Nanobody Variants Against a Sphingobium S4 Domain Protein

A leucine in the target's C-terminal tail lies surrounded by nanobody side chains. The target is an RNA-binding S4 domain-containing protein from Sphingobium, and the site extends from that tail across neighboring strands.

Target sequence: MADSAPAGNHGPSLRIDKFLWFARLAKSRSMAQKMAEDGHIRLNGRRIERAHSPVRAGDLITFPHPSGVRVVRVVQLPGRRGPAPEAQTCYEELKLGN

Starting nanobody: ELQLVESGGGLVQAGGSLTVSCAASGRTSDIIAMAWSRQAPGKERELVAGITAGGFTFYADTVKGRFTISRDNAKNTLYLQMNSLKPEDTAMYYCAAVDLSRERGTSLEPYWGQGTQVTVSG

In silico complex, binder last:
Amino acid sequence: MADSAPAGNHGPSLRIDKFLWFARLAKSRSMAQKMAEDGHIRLNGRRIERAHSPVRAGDLITFPHPSGVRVVRVVQLPGRRGPAPEAQTCYEELKLGN
Amino acid sequence: ELQLVESGGGLVQAGGSLTVSCAASGRTSDIIAMAWSRQAPGKERELVAGITAGGFTFYADTVKGRFTISRDNAKNTLYLQMNSLKPEDTAMYYCAAVDLSRERGTSLEPYWGQGTQVTVSG
Repeated sequence: MADSAPAGNHGPSLRIDKFLWFARLAKSRSMAQKMAEDGHIRLNGRRIERAHSPVRAGDLITFPHPSGVRVVRVVQLPGRRGPAPEAQTCYEELKLGN
Repeated sequence: ELQLVESGGGLVQAGGSLTVSCAASGRTSDIIAMAWSRQAPGKERELVAGITAGGFTFYADTVKGRFTISRDNAKNTLYLQMNSLKPEDTAMYYCAAVDLSRERGTSLEPYWGQGTQVTVSG
């Protein structure tokens, strides 16, 4: 067998700032960059400090929101900032609070 | 049907430690994450800690470094080890399990247990 199914960092990825912007989880690309660079985002539990950190389908992103801390599961990686219904297909929110 | 039953709550002095447990039974094969959330009187339920099926953990900032979540897959049991407890940790602690069958639009609605009370005095 040439390779087993890989764990972790295999498959397509998208920068977290682009993901947040395209998936409409941040209101602007500059805000998405600031969120990632300020150290307020956790990717699979690990704090990140760089806007270019790679995100893959299945990842859990924990980030601040006016209503508290949000946890989203990445379903698919958007290729653009499309209409809201398209963006909403890219993630699922874990309703662990409120 | 998935059922979650918490246990291990009780009264503990500030600075003390306590472990709460959550036994899962029924359909467990599609669970993608389990979590502990807590609710103090008059407050909103808040996420405390979670663990994915792949073993990745995540924590609220208020408990990081003091609490440890773990899961025993053979026993289908979720644990929360709570160290250095403070009075503000006093709450009803709820077990949650999230699976893909519970999609509601852009969210996954957890199954919830009935809760176990943790009271920290001092």

All structures and binding outcomes here are computed predictions, not measurements. Numbering runs sequentially along each chain rather than by an antibody scheme. Residues belong to the nanobody unless marked as the target's, and CDR1 to CDR3 are its variable loops. Each round changes the best design so far and is judged against it.

1. Problem: Does T52R improve predicted binding? Solution: No, it makes it worse. Thr52 in CDR2 rests against target Leu60, and with arginine no reliable pose emerges. A long, charged side chain probably suits this nonpolar neighbor poorly.

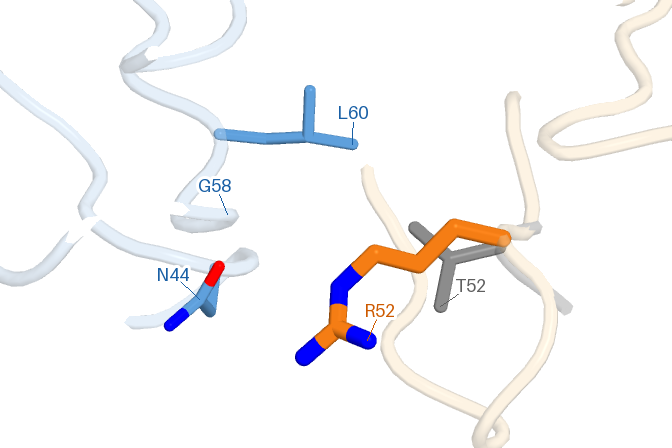
T52R overlaid on the earlier pose, with the old side chain gray, the new one orange, and target Asn44, Gly58 and Leu60 blue. Here and below, any dashes link polar atoms that lie close in one sampled model; a bond that most other predictions lack is treated as absent in the text.

2. Problem: True or false: S107I makes the nanobody a weaker predicted binder. Solution: False, it becomes stronger, and the change is kept. In CDR3, both side chains lie against target Lys95, but isoleucine may better cover the lysine's hydrocarbon stem. Glu109 loses its packing on that lysine.

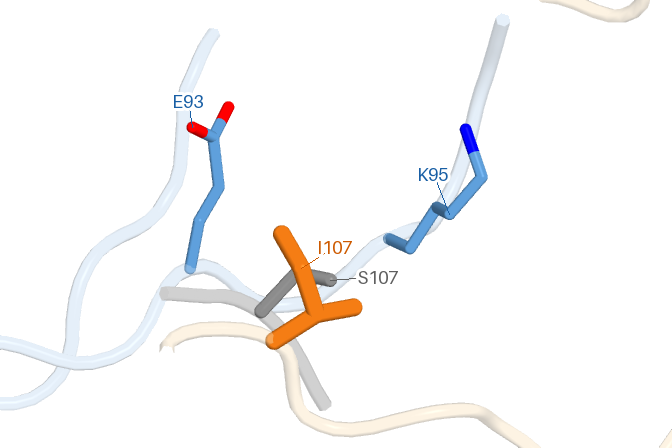
S107I beside target Glu93 and Lys95.

3. Problem: Does F56G strengthen or weaken the modelled complex? Solution: It strengthens it, and is carried forward. Phe56 in CDR2 leans on target Asn44 and Gly45, whereas glycine only grazes the latter. Thr52 now reaches target Asn44 and Thr57 gains a backbone hydrogen bond to target Arg42, although Phe58 leaves target Leu96. Removing the ring may let CDR2 settle closer.

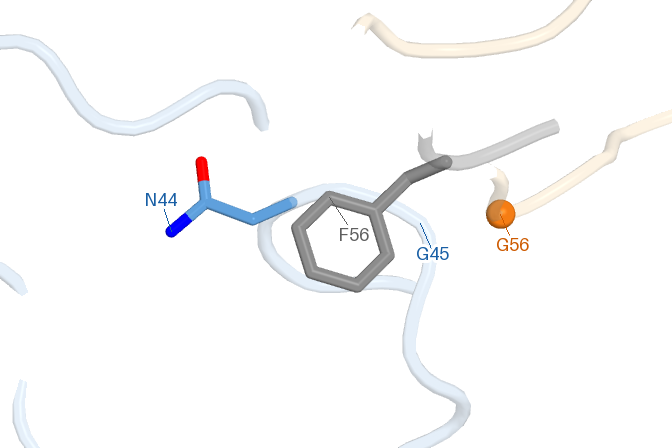
F56G beside target Asn44 and Gly45.

4. Problem: Does T106G improve predicted binding? Solution: No, it makes it far worse. Thr106 in CDR3 touches target Gln88 and shares a backbone hydrogen bond with target Glu93. The glycine variant cannot be placed reliably, perhaps because added flexibility unsettles that pairing.

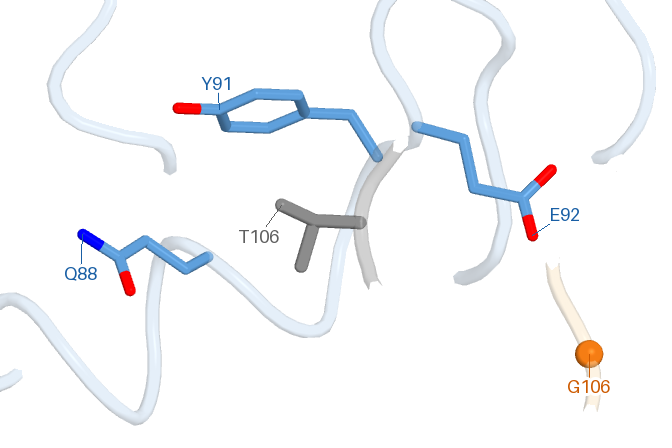
T106G on the earlier pose, near target Gln88, Tyr91 and Glu92.

5. Problem: True or false: F58S weakens predicted binding. Solution: True, and greatly. Phe58 in CDR2 covers target Thr62 and Val71, and serine leaves the pose uncertain. A small polar group probably cannot replace the ring on this strand surface.

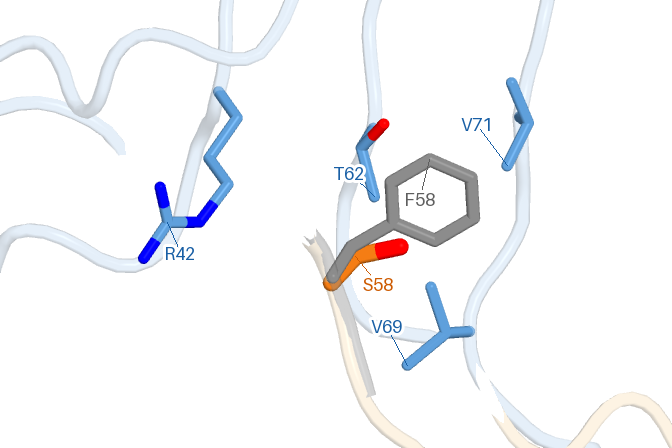
F58S on the earlier pose, near target Thr62, Val69 and Val71.

6. Problem: Does E103M strengthen or weaken the modelled complex? Solution: It weakens it severely. Glu103 in CDR3 presses against target Glu92 despite their shared negative charge. Methionine removes that repulsion yet yields no dependable pose, suggesting that these charged surroundings prefer a polar side chain.

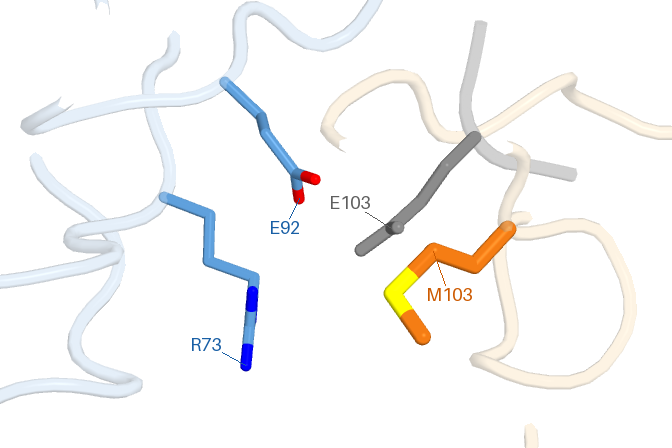
E103M on the earlier pose, near target Arg73 and Glu92.

7. Problem: Does I107T improve predicted binding? Solution: No, it makes it much worse. Ile107 lies along target Lys95, while threonine gives no trustworthy placement. Like the original serine, it may offer too little nonpolar surface.

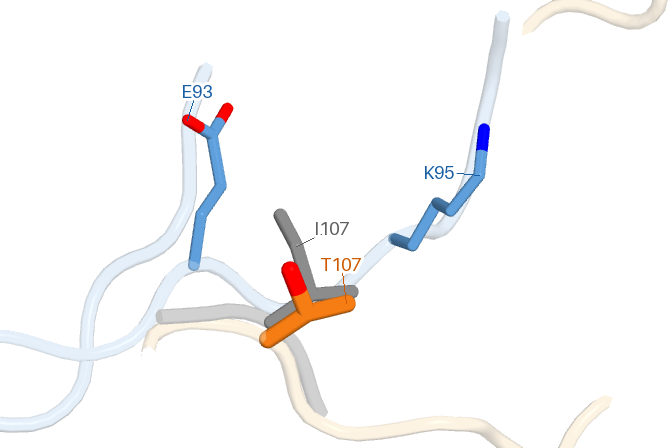
I107T on the earlier pose, near target Glu93 and Lys95.

8. Problem: True or false: T106Y makes a weaker predicted binder. Solution: True, far weaker. Threonine's contacts with target Gln88 and Glu93 give way to an uncertain pose. Since glycine also fares badly, the position seems to favor a compact, branched residue that supports an extended backbone.

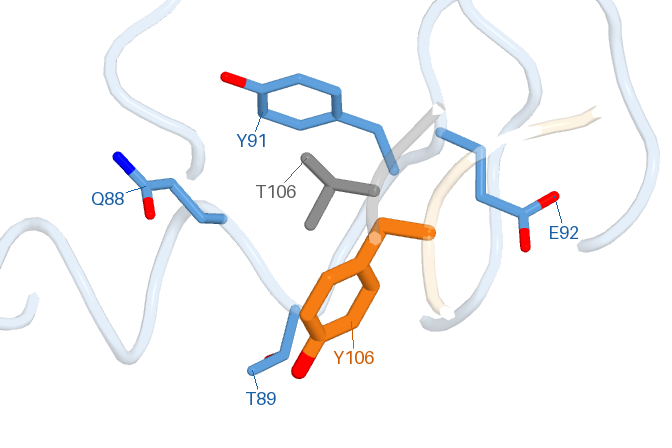
T106Y on the earlier pose, near target Gln88, Thr89, Tyr91 and Glu92.

9. Problem: Does E109S strengthen or weaken the modelled complex? Solution: It weakens it sharply. Glu109 in CDR3 only brushes target Lys95, yet serine leaves no reliable pose. Lost charge attraction may contribute, but the contacts do not explain so large an effect.

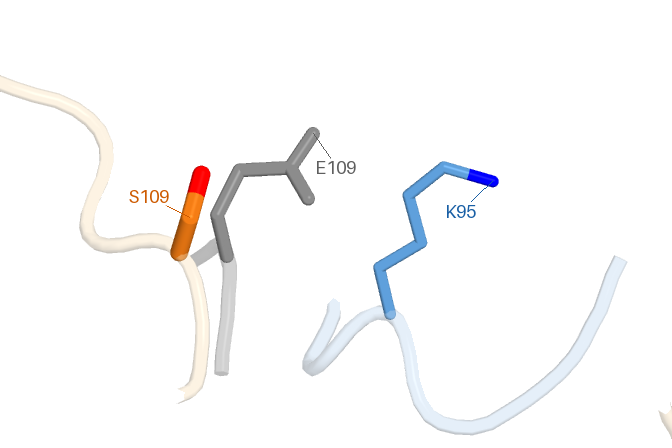
E109S on the earlier pose, near target Lys95.

10. Problem: Does L108K improve predicted binding? Solution: No, it makes it far worse. Leu108 in CDR3 nestles among target Arg73, Glu92 and Leu94, and pairs its backbone with target Glu93 and Lys95. Lysine keeps all but the arginine contact, possibly because their positive charges repel. Leu100 and Glu103 also lose their packing.

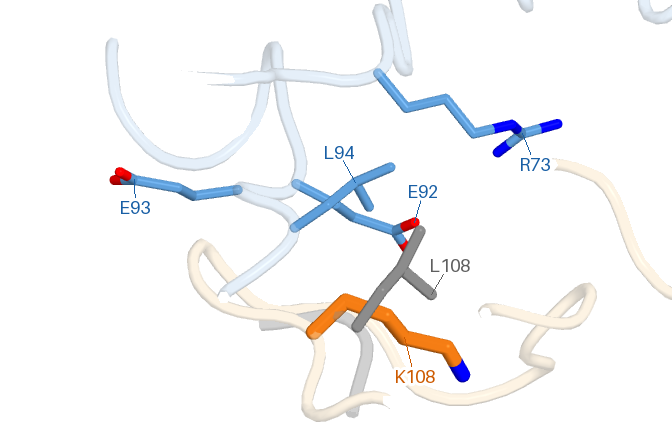
L108K among target Arg73, Glu92, Glu93 and Leu94.

11. Problem: True or false: A35Q weakens predicted binding. Solution: True, by a wide margin. Ala35 in CDR1 sits against target Leu96. With glutamine the nanobody adopts a different pose, and the new side chain scarcely reaches target Val69 and Leu96. It is probably too large and polar for the space around the leucine.

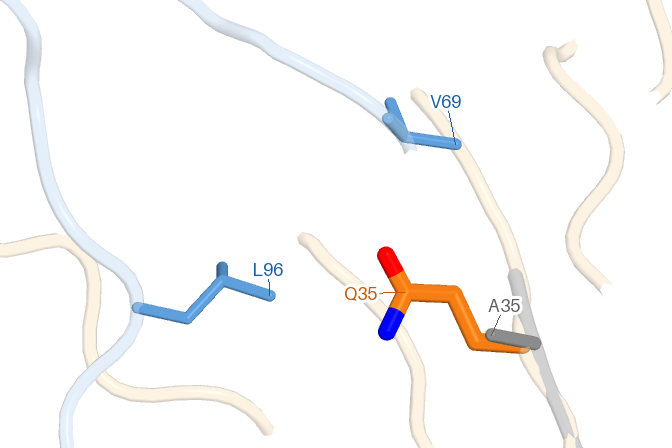
A35Q near target Val69 and Leu96, with the old binder on the new pose.

12. Problem: Does L100P strengthen or weaken the modelled complex? Solution: It weakens it greatly. Leu100 in CDR3 rests on target Arg73, whereas proline merely skims target Leu60, and Glu103 stops packing against target Glu92. Proline's constrained backbone may reshape the loop.

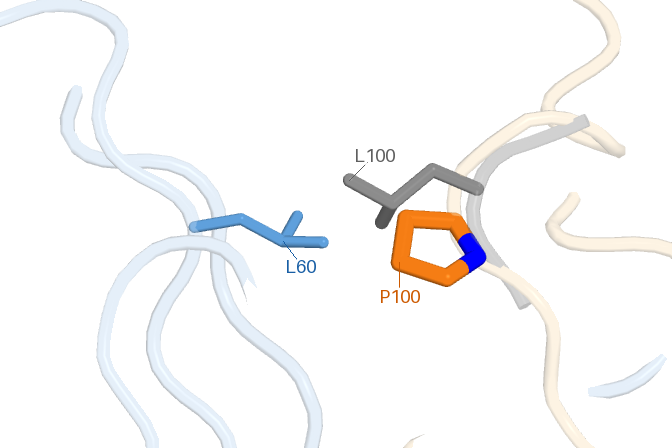
L100P near target Leu60, with the old binder on the new pose.

13. Problem: Does L108G improve predicted binding? Solution: No, it makes it much worse. Glycine holds no lasting contact, giving up leucine's packing and both backbone hydrogen bonds. Thr106 and Ile107 engage target Glu92 in place of Glu103, and Thr52 leaves target Asn44. Leucine's side chain appears to keep the backbones aligned.

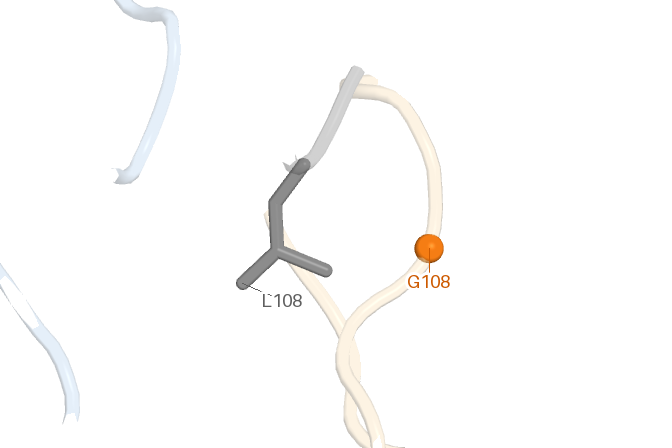
L108G, with the old binder on the new pose and no target residue near enough to draw.

14. Problem: True or false: L100E makes a weaker predicted binder. Solution: True, it becomes weaker. Glutamate keeps leucine's contact with target Arg73 and adds a salt bridge to it. That attraction may not repay the cost of stripping water from the charged groups.

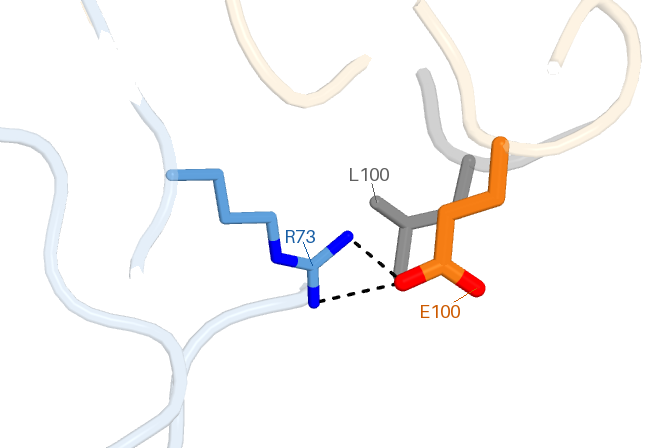
L100E beside target Arg73.

15. Problem: Does V98A strengthen or weaken the modelled complex? Solution: It weakens it severely. This CDR3 position still touches target Leu94, and Glu103 gains a salt bridge with target Arg73. However, Leu108 loses target Arg73 and Glu92, and Thr52 loses target Asn44. Valine's bulk may brace the surrounding interface.

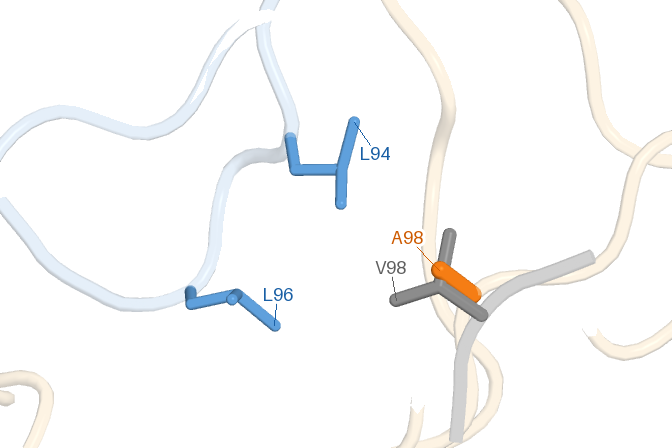
V98A beside target Leu94 and Leu96.

16. Problem: Does G56T improve predicted binding? Solution: No, it makes it far worse. Gly56 lightly touches target Gly45, and threonine leaves the placement in doubt. Its branched side chain may crowd the target loop or strain the turn in CDR2.

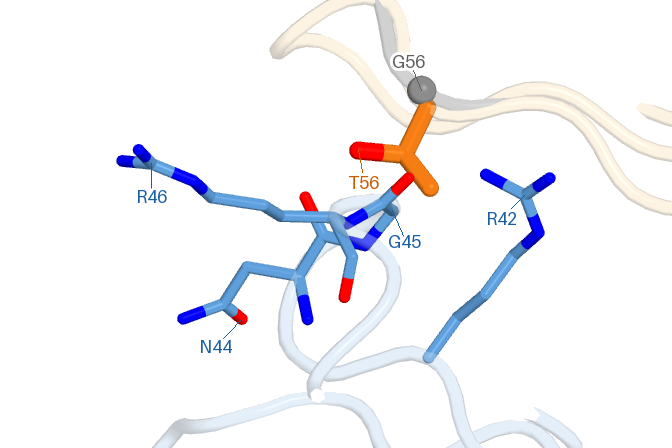
G56T on the earlier pose, near target Arg42, Asn44, Gly45 and Arg46.

17. Problem: True or false: T52G weakens predicted binding. Solution: False; it barely shifts, and threonine stays. Packing against target Asn44 and Leu60 dwindles to a faint touch on the leucine. Thr57 also loses its bond to target Arg42, and Leu108 its contact with target Arg73, so these interactions seem dispensable here.

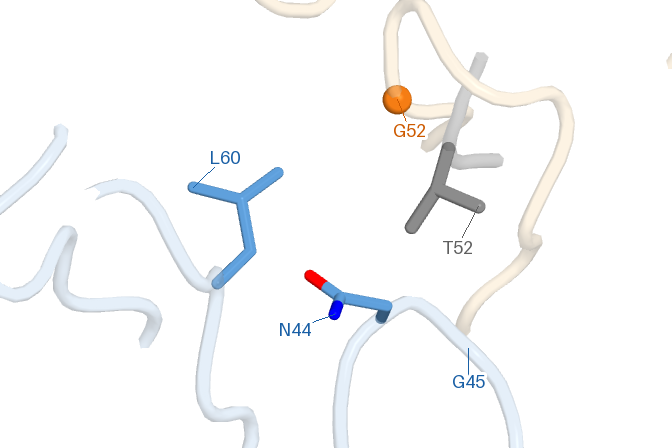
T52G beside target Asn44, Gly45 and Leu60.

18. Problem: Does E103R strengthen or weaken the modelled complex? Solution: It strengthens it, and the change is kept. Arginine preserves the packing against target Glu92 and replaces repulsion with a salt bridge, which methionine cannot offer. This apparently outweighs having the like-charged target Arg73 nearby.

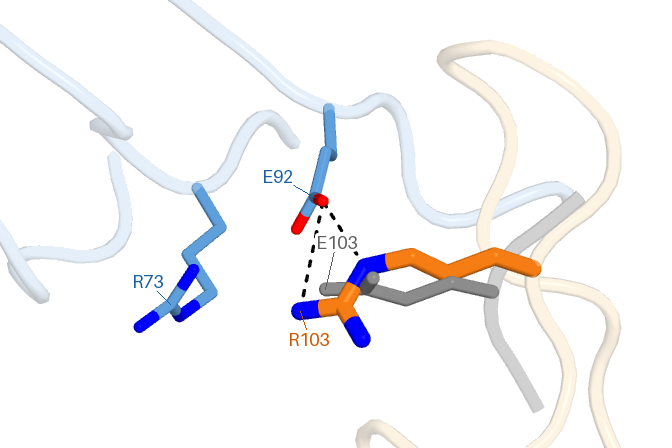
E103R beside target Arg73 and Glu92.

19. Problem: Does G56A improve predicted binding? Solution: No, it makes it worse. Like glycine, alanine only grazes target Asn44 and Gly45. Thr57 loses its bond to target Arg42, and Lys64 brings a like charge near that arginine. Since round 17 tolerates losing the bond, the repulsion or reduced backbone freedom may matter more.

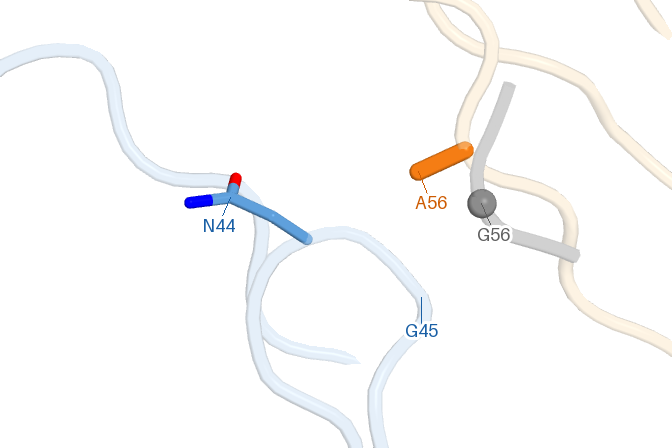
G56A beside target Asn44 and Gly45.

The best design overall carries F56G/E103R/S107I. It is predicted to bind far better than the start, and its interface is modelled with confidence.

Final sequence: ELQLVESGGGLVQAGGSLTVSCAASGRTSDIIAMAWSRQAPGKERELVAGITAGGGTFYADTVKGRFTISRDNAKNTLYLQMNSLKPEDTAMYYCAAVDLSRRRGTILEPYWGQGTQVTVSG

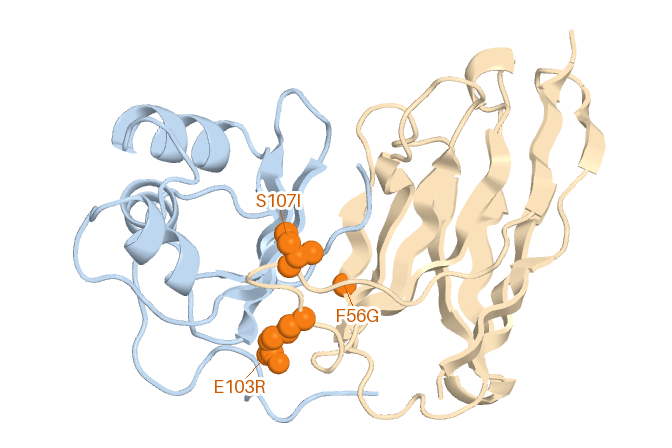
The final complex, with the target pale blue, the nanobody pale orange and side chains that differ from the start as orange spheres.

For this target, the predictions favor a CDR3 that pairs its backbone with target Glu93 and Lys95 through Thr106 and Leu108. Nonpolar side chains support that pairing: Val98 and Leu108 on target Leu94, Leu100 on target Arg73, and Ile107 on target Lys95. Position 103 does best with a positive charge facing target Glu92, and Glu109 is worth keeping despite its sparse contact.

Elsewhere, they favor a small Ala35 beside target Leu96, which framework residues Leu47 and Trp112 also enclose. CDR2 does best with the Phe58 ring over target Thr62 and Val71, glycine at 56, and a small residue at 52. They argue against adding bulk at 35, 52 or 56, trimming the side chains at 58, 98, 107 or 108, putting glycine or tyrosine at 106 or proline at 100, and replacing either CDR3 leucine with a charged residue, even one that forms a salt bridge.